# Binder design against a MarR family regulator

The target was a MarR family transcriptional regulator from Oxalobacteraceae.

Target sequence: MASPKKSVKTVSVEATTLYMLAAAHHGVRTQIEAALKQFDLTPIQYTVLSVIEHKPGLSSAALARRFYVSPQNMGQLLTLLEQRGLLTRAENPENRRLLIVNLTEEGRSIQALGAIQMQAVERAALKNVPADSIDAFRDTLSIVVNTLRS

Starting minibinder: SGMTPEELAKRFIDMLQRVFEKARAGEDADGLIDEFVKAVGLSARNSRLLKQSVPEEMKIATDAGFDDGDARGMMEEAAKNLVRLRAYEEAAQ

The two are predicted to dock like this:
Amino acid sequence: MASPKKSVKTVSVEATTLYMLAAAHHGVRTQIEAALKQFDLTPIQYTVLSVIEHKPGLSSAALARRFYVSPQNMGQLLTLLEQRGLLTRAENPENRRLLIVNLTEEGRSIQALGAIQMQAVERAALKNVPADSIDAFRDTLSIVVNTLRS
Amino acid sequence: SGMTPEELAKRFIDMLQRVFEKARAGEDADGLIDEFVKAVGLSARNSRLLKQSVPEEMKIATDAGFDDGDARGMMEEAAKNLVRLRAYEEAAQ
């Protein structure tokens, strides 16, 4: 009951789960866009850099699948980031038809600086969620995302 | 450039704690940030971006009403990223 840190107004009790997800996305997206503007990065551009940093050796095709975009759209996004000097693409030695994407040192630097802002945004968004609930929340969200992906 | 990663992280967290206290008091902290940035020895570009990032991080924390525990967690995560940034800068030299 007396939940002093929980005086955040809630969405209507009649709201569907999908409406609640959309409302959370909208609020977080606004904060993410503001936080990344100083780095000249869109939310998807930053997330692509972050994925490449934490999962090196992904192909552009694997990235397209991971981000639910066409290979053409991912290729265009990667070209823009490459032109900014943030990543490189090179042939996979084991399959020369695949291009492997890696961050440059500047790309890693920008990702590290962006992560400082993004982690603050995430902490702020989750501030009133009990700490011991966060992993279960992430697991549940992952299930929903994977279901919609298929 | 002579600091260990652990010393760098500690100095960054100490600086962030002082900046957070000034932000909660409505006071300017640019001198603290400038002193730290000069001591780290990053490239001019990354030094400028870090000087912009610290006040924005503190604004996020104060607008969200972080208590000391929230703020400490944020600072520890930020320090891990700063250590990575310095390591990338050193590898490029």

Nothing was measured experimentally; all structures and binding effects are computational predictions.

## Helices 3 and 4 and their connecting loop

Predicted binding under Ile60Tyr + Tyr88Lys was greatly impaired. The binder's Ile60 had packed against target Ala120 and Val121, while its Tyr88 had hydrogen-bonded to target Glu53 and leaned on Arg108. The mutant could not be placed reliably, so crowding by the new ring and repulsion between lysine and Arg108 remained only possibilities.

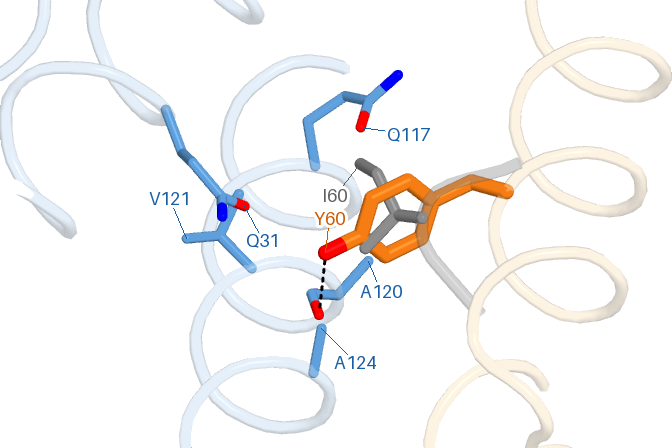
Ile60Tyr, with the old side chain gray, the new one orange and target residues, including Ala120 and Val121, blue. The close-ups each come from a single predicted structure, whose polar contacts are dashed; some don't hold up in repeat predictions, and the text doesn't count them.

Carrying Ser53Gly + Gly65Trp, the binder was predicted to bind far worse than the start. Its Ser53 had formed a backbone hydrogen bond with target Gln117, and Gly65 had grazed target Lys127. No dependable complex emerged. Adding glycine to a helix or removing it from a loop may have unsettled the backbone.

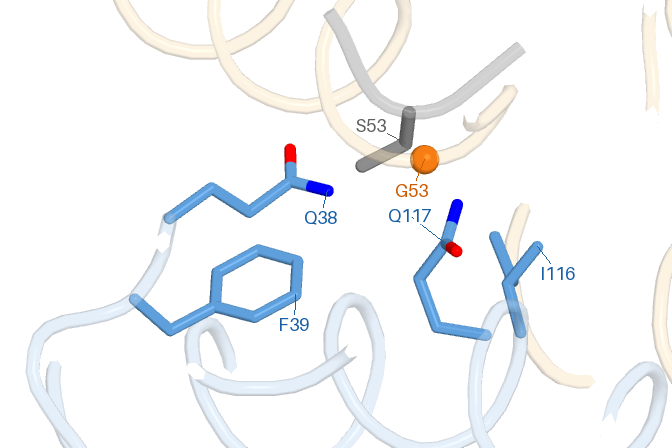
Ser53Gly, overlaid on the earlier pose, near target Gln38, Phe39, Ile116 and Gln117.

The Gly73Ser + Glu77Lys mutant was a much weaker binder in the predictions. Binder Gly73 had only brushed target Arg123, but Glu77 had formed a salt bridge with it. The new pose was uncertain, though lysine would plausibly have turned that attraction into repulsion.

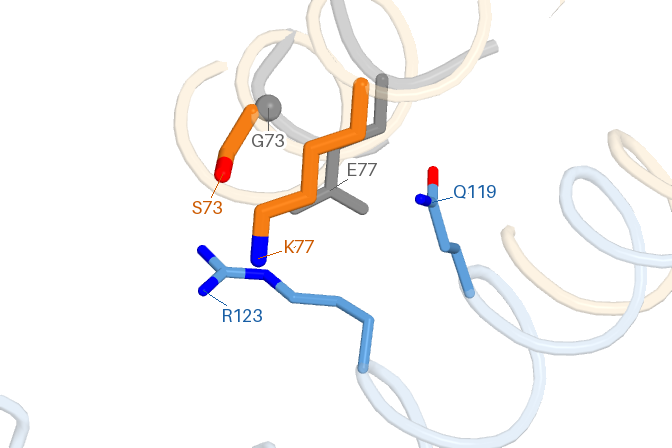
Gly73Ser + Glu77Lys beside target Gln119 and Arg123.

For Ala64Val + Phe66Leu, computed binding was far lower. Binder Ala64 had sat against target Ala124, and the loop's Phe66 had covered target Arg123, Ala124 and Lys127. Without a trustworthy pose, added bulk at 64 and loss of the ring were both suspects.

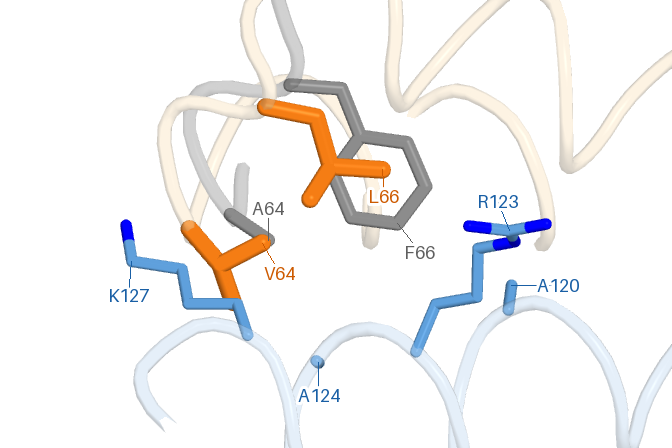
Ala64Val + Phe66Leu with target Arg123, Ala124 and Lys127.

With Leu50Ile, the binder was expected to attach much less firmly. Leu50 had rested on target Leu113, and the mutant had no clear placement. Isoleucine is similarly hydrophobic but branches nearer the backbone, suggesting that shape mattered on this part of helix 3.

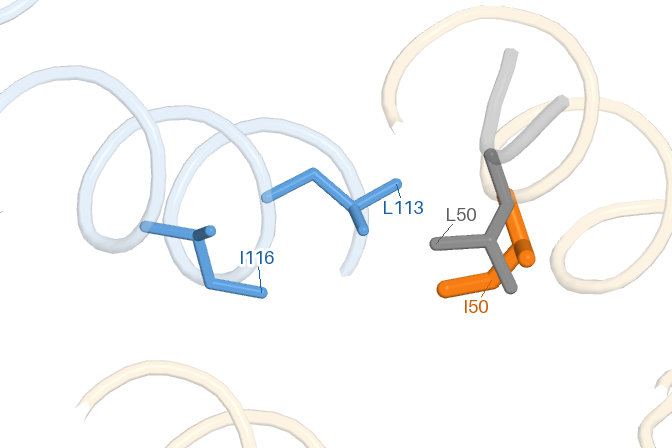
Leu50Ile near target Leu113 and Ile116.

Modelled binding under Arg45Ile + Ala78Ile was severely impaired. Binder Arg45 had made a salt bridge with target Glu106, and Ala78 had fitted against target Ile116. The mutant's pose was unresolved; either the lost charge or crowding at 78 could have contributed.

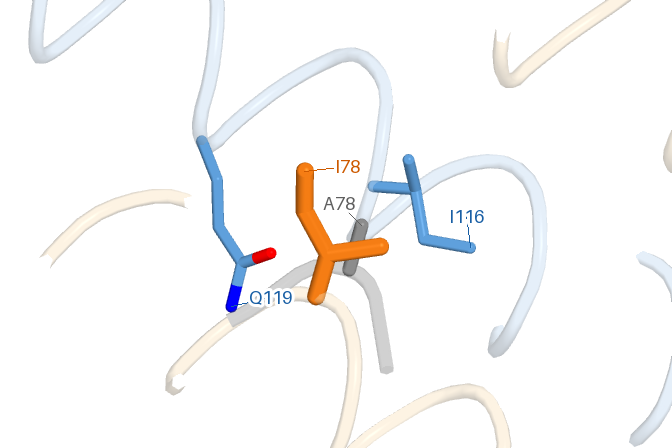
Ala78Ile near target Ile116 and Gln119.

Carrying Phe66Tyr + Asp70Gly, the binder was predicted to bind worse than the start, still the best design so far. Both original residues had lain against target Lys127. No reliable structure showed whether the added hydroxyl or a more flexible helix 4 was responsible.

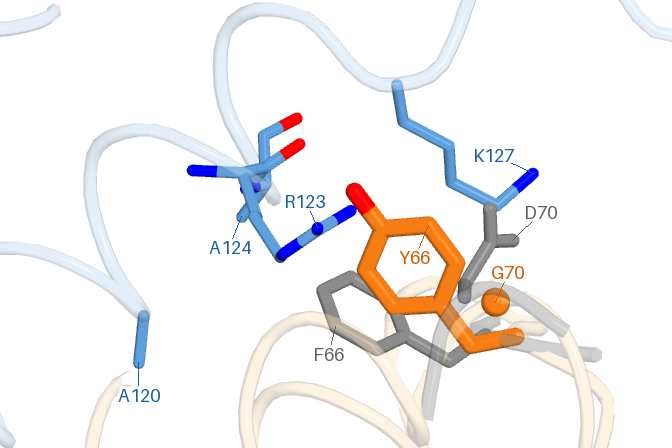
Phe66Tyr + Asp70Gly, overlaid on the earlier pose, with target Arg123, Ala124 and Lys127.

## Helix 4 opposite target Gln119 and Arg123

The Asp70Gln + Glu77Asp mutant was a much stronger binder in the predictions and became the best design so far. Gln70 kept the packing against target Lys127. The shorter Asp77 retained the salt bridge to target Arg123 and also met Gln119. Elsewhere, binder Ala64 gained a backbone hydrogen bond with target Lys127, and binder Arg45 settled against target Glu106. A shorter acid may have allowed closer seating, but neither swap was tested alone.

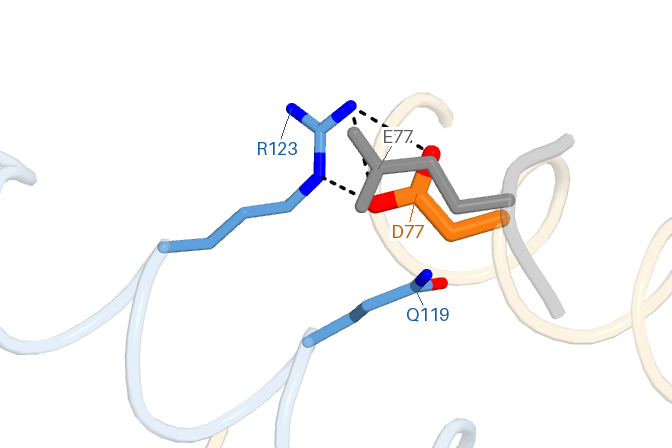
Glu77Asp beside target Gln119 and Arg123.

For Asn81Gln, computed binding was higher, and the swap was kept. The longer amide still lay against target Ala115 and Ile116 but gave up the hydrogen bond to Gln119. Binder Gln52 gained a hydrogen bond to the backbone of target Gln38, while binder Ser53 lost its bond to that residue and binder Arg84 left target Ala112. These exchanges did not clearly explain the gain.

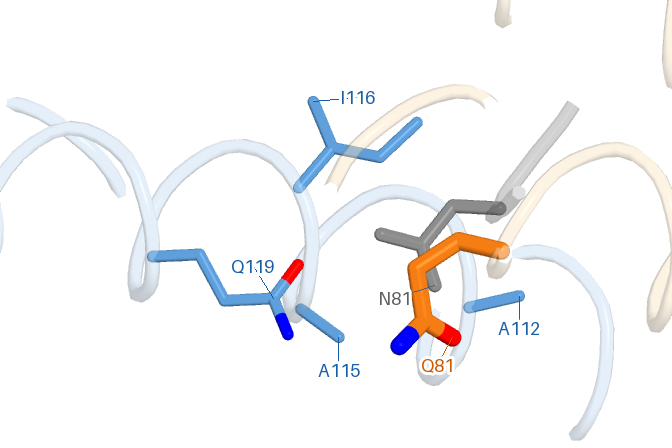
Asn81Gln with target Ala115, Ile116 and Gln119.

## The interface ends, near target Lys127 and Arg108

With Phe66Ala + Tyr88His, the binder was expected to attach far less firmly than the best design so far. Ala66 held no lasting contact where the ring had been. His88 stayed against target Arg108 but lacked tyrosine's hydrogen bond to Glu53. Binder Met74 picked up target Arg123 and Ala124, apparently without compensating, while binder Gln52 and Glu56 lost their hold on target Gln38.

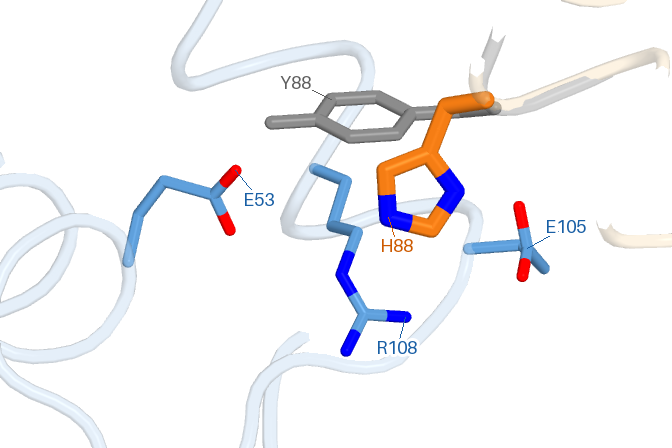
Tyr88His among target Glu53, Glu105 and Arg108.

Predicted binding under Phe66Ile + Gln70Phe was greatly impaired. The swaps removed the loop's ring and an amide that, in the best design so far, hydrogen-bonded to the backbone of target Lys127. Either loss might have mattered, but the mutant yielded no credible pose.

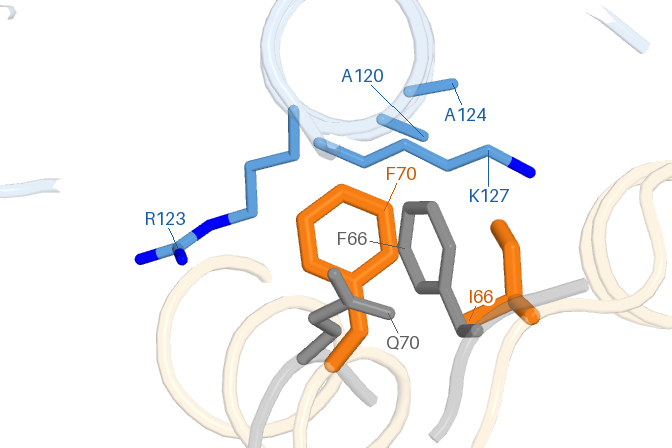
Phe66Ile + Gln70Phe near target Arg123, Ala124 and Lys127.

Carrying Glu56Gln + Tyr88Ile, the binder was predicted to bind better, and both swaps were carried forward. Glu56 had packed against target Gln38, which Gln56 only skimmed. Ile88 gave up the hydrogen bond to target Glu53 but lay against Glu105 as well as Arg108. Binder Leu50, Arg84 and Ala92 gained packing with target Leu113, Ala112 and Glu105, respectively, while binder Gln52 lost its bond to target Gln38. Better packing may have outweighed the lost hydrogen bonds.

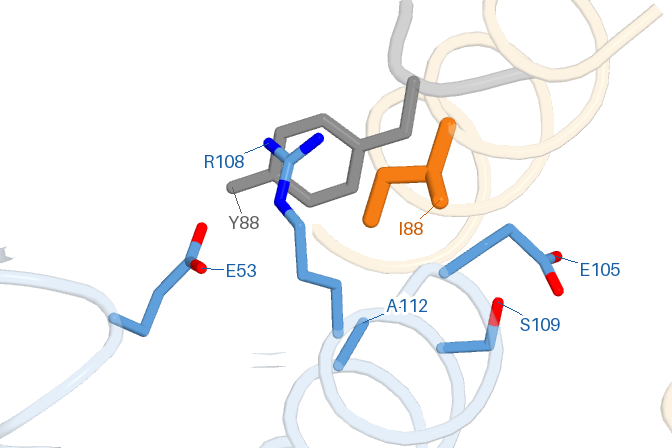
Tyr88Ile among target Glu53, Glu105 and Arg108.

## Along the target helix from Glu105 to Ala124

The Met74Asp mutant, set against the best design so far, was a far weaker binder in the predictions. Met74 had covered target Ala120. Asp74 still touched it and added a salt bridge to target Arg123, while binder Gly65 gained a backbone hydrogen bond with target Lys127. Stripping water from a charge beside a nonpolar patch probably cost more than these contacts returned.

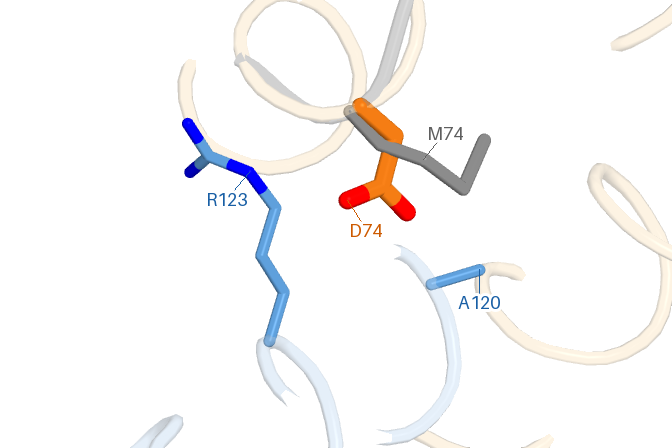
Met74Asp beside target Ala120 and Arg123.

For Arg45Tyr + Phe66Tyr, modelled binding was much lower. Tyr45 still touched target Glu106 but lost arginine's salt bridges to Glu105 and Glu106. Tyr66 kept the ring's packing and added hydrogen bonds to the backbone of target Ala120 and Ala124, while binder Ile60 slipped off target Val121. The lost charge was a plausible cause, although Tyr66 had also appeared in an earlier setback.

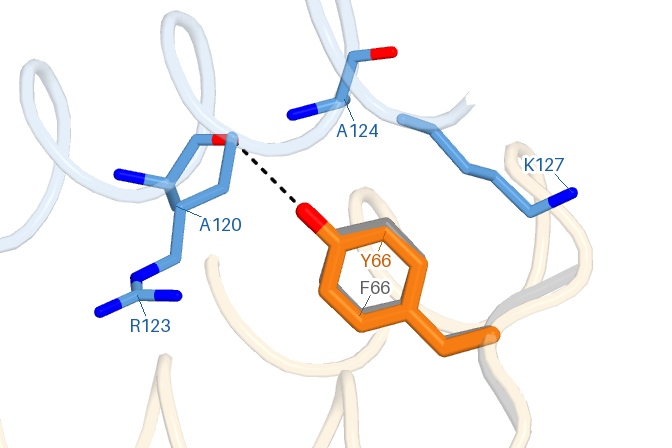
Phe66Tyr with target Ala120, Arg123, Ala124 and Lys127.

With Gln81Arg + Leu85Met, the binder was expected to attach much less firmly. Gln81 had rested on target Ala115 and Ile116, and Leu85 on target Ser109 and Leu113. No convincing pose emerged; this largely nonpolar stretch may have disfavored arginine's charge or methionine's shape.

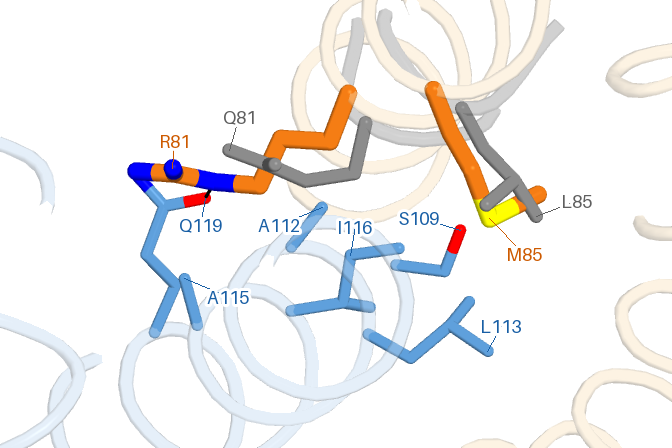
Gln81Arg + Leu85Met opposite target Ser109, Leu113, Ala115 and Ile116.

Computed binding under Phe66Val + Gln70Ser was severely impaired. Val66 reached target Lys127 but no longer Arg123 or Ala124, and Ser70 only grazed Arg123 and Lys127, where glutamine had packed against the lysine. The smaller side chains probably left this end poorly covered.

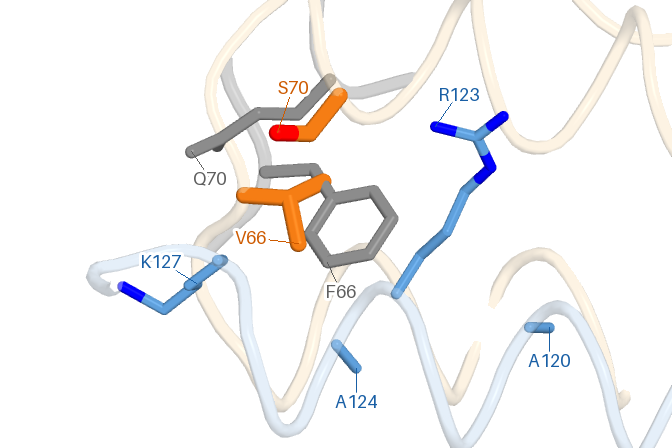
Phe66Val + Gln70Ser near target Arg123, Ala124 and Lys127.

## The whole interface

The best design overall carried Glu56Gln + Asp70Gln + Glu77Asp + Asn81Gln + Tyr88Ile. It was predicted to bind far better than the start, with a confidently modelled interface.

Final sequence: SGMTPEELAKRFIDMLQRVFEKARAGEDADGLIDEFVKAVGLSARNSRLLKQSVPQEMKIATDAGFDDGQARGMMEDAAKQLVRLRAIEEAAQ

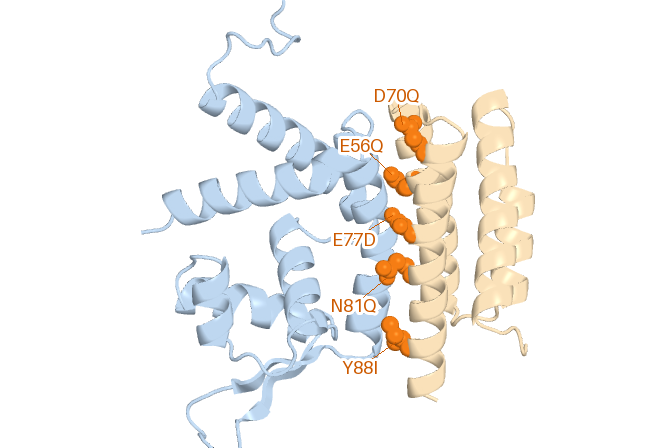
The final complex, with the target pale blue, the binder pale orange and side chains that differ from the start as orange spheres.

The predictions favored a nonpolar center: binder Leu49, Leu50 and Leu85 around target Leu113, a small Ala78 against target Ile116, and Ile60 and Met74 over target Ala120. Single swaps argued most directly for leucine over isoleucine at 50, methionine over aspartate at 74, and glutamine over asparagine at 81.

Around that center, the favored design paired opposite charges: binder Arg45 with target Glu105 and Glu106, binder Asp77 with target Arg123, and the untested binder Arg84 with target Glu53. At the ends, it placed Phe66 and Gln70 against target Lys127, and Ile88 against target Glu105 and Arg108. Every replacement of Phe66 fared worse, though each came with a second swap.

The paired swaps also cautioned, less directly, against extra bulk at binder positions 60, 64 and 78, positive charge at 77, 81 or 88, and losing the charge at 45. Overall, the predictions favored modest changes that preserved packing and existing charge pairs; an added hydrogen bond or salt bridge was no guarantee of improvement.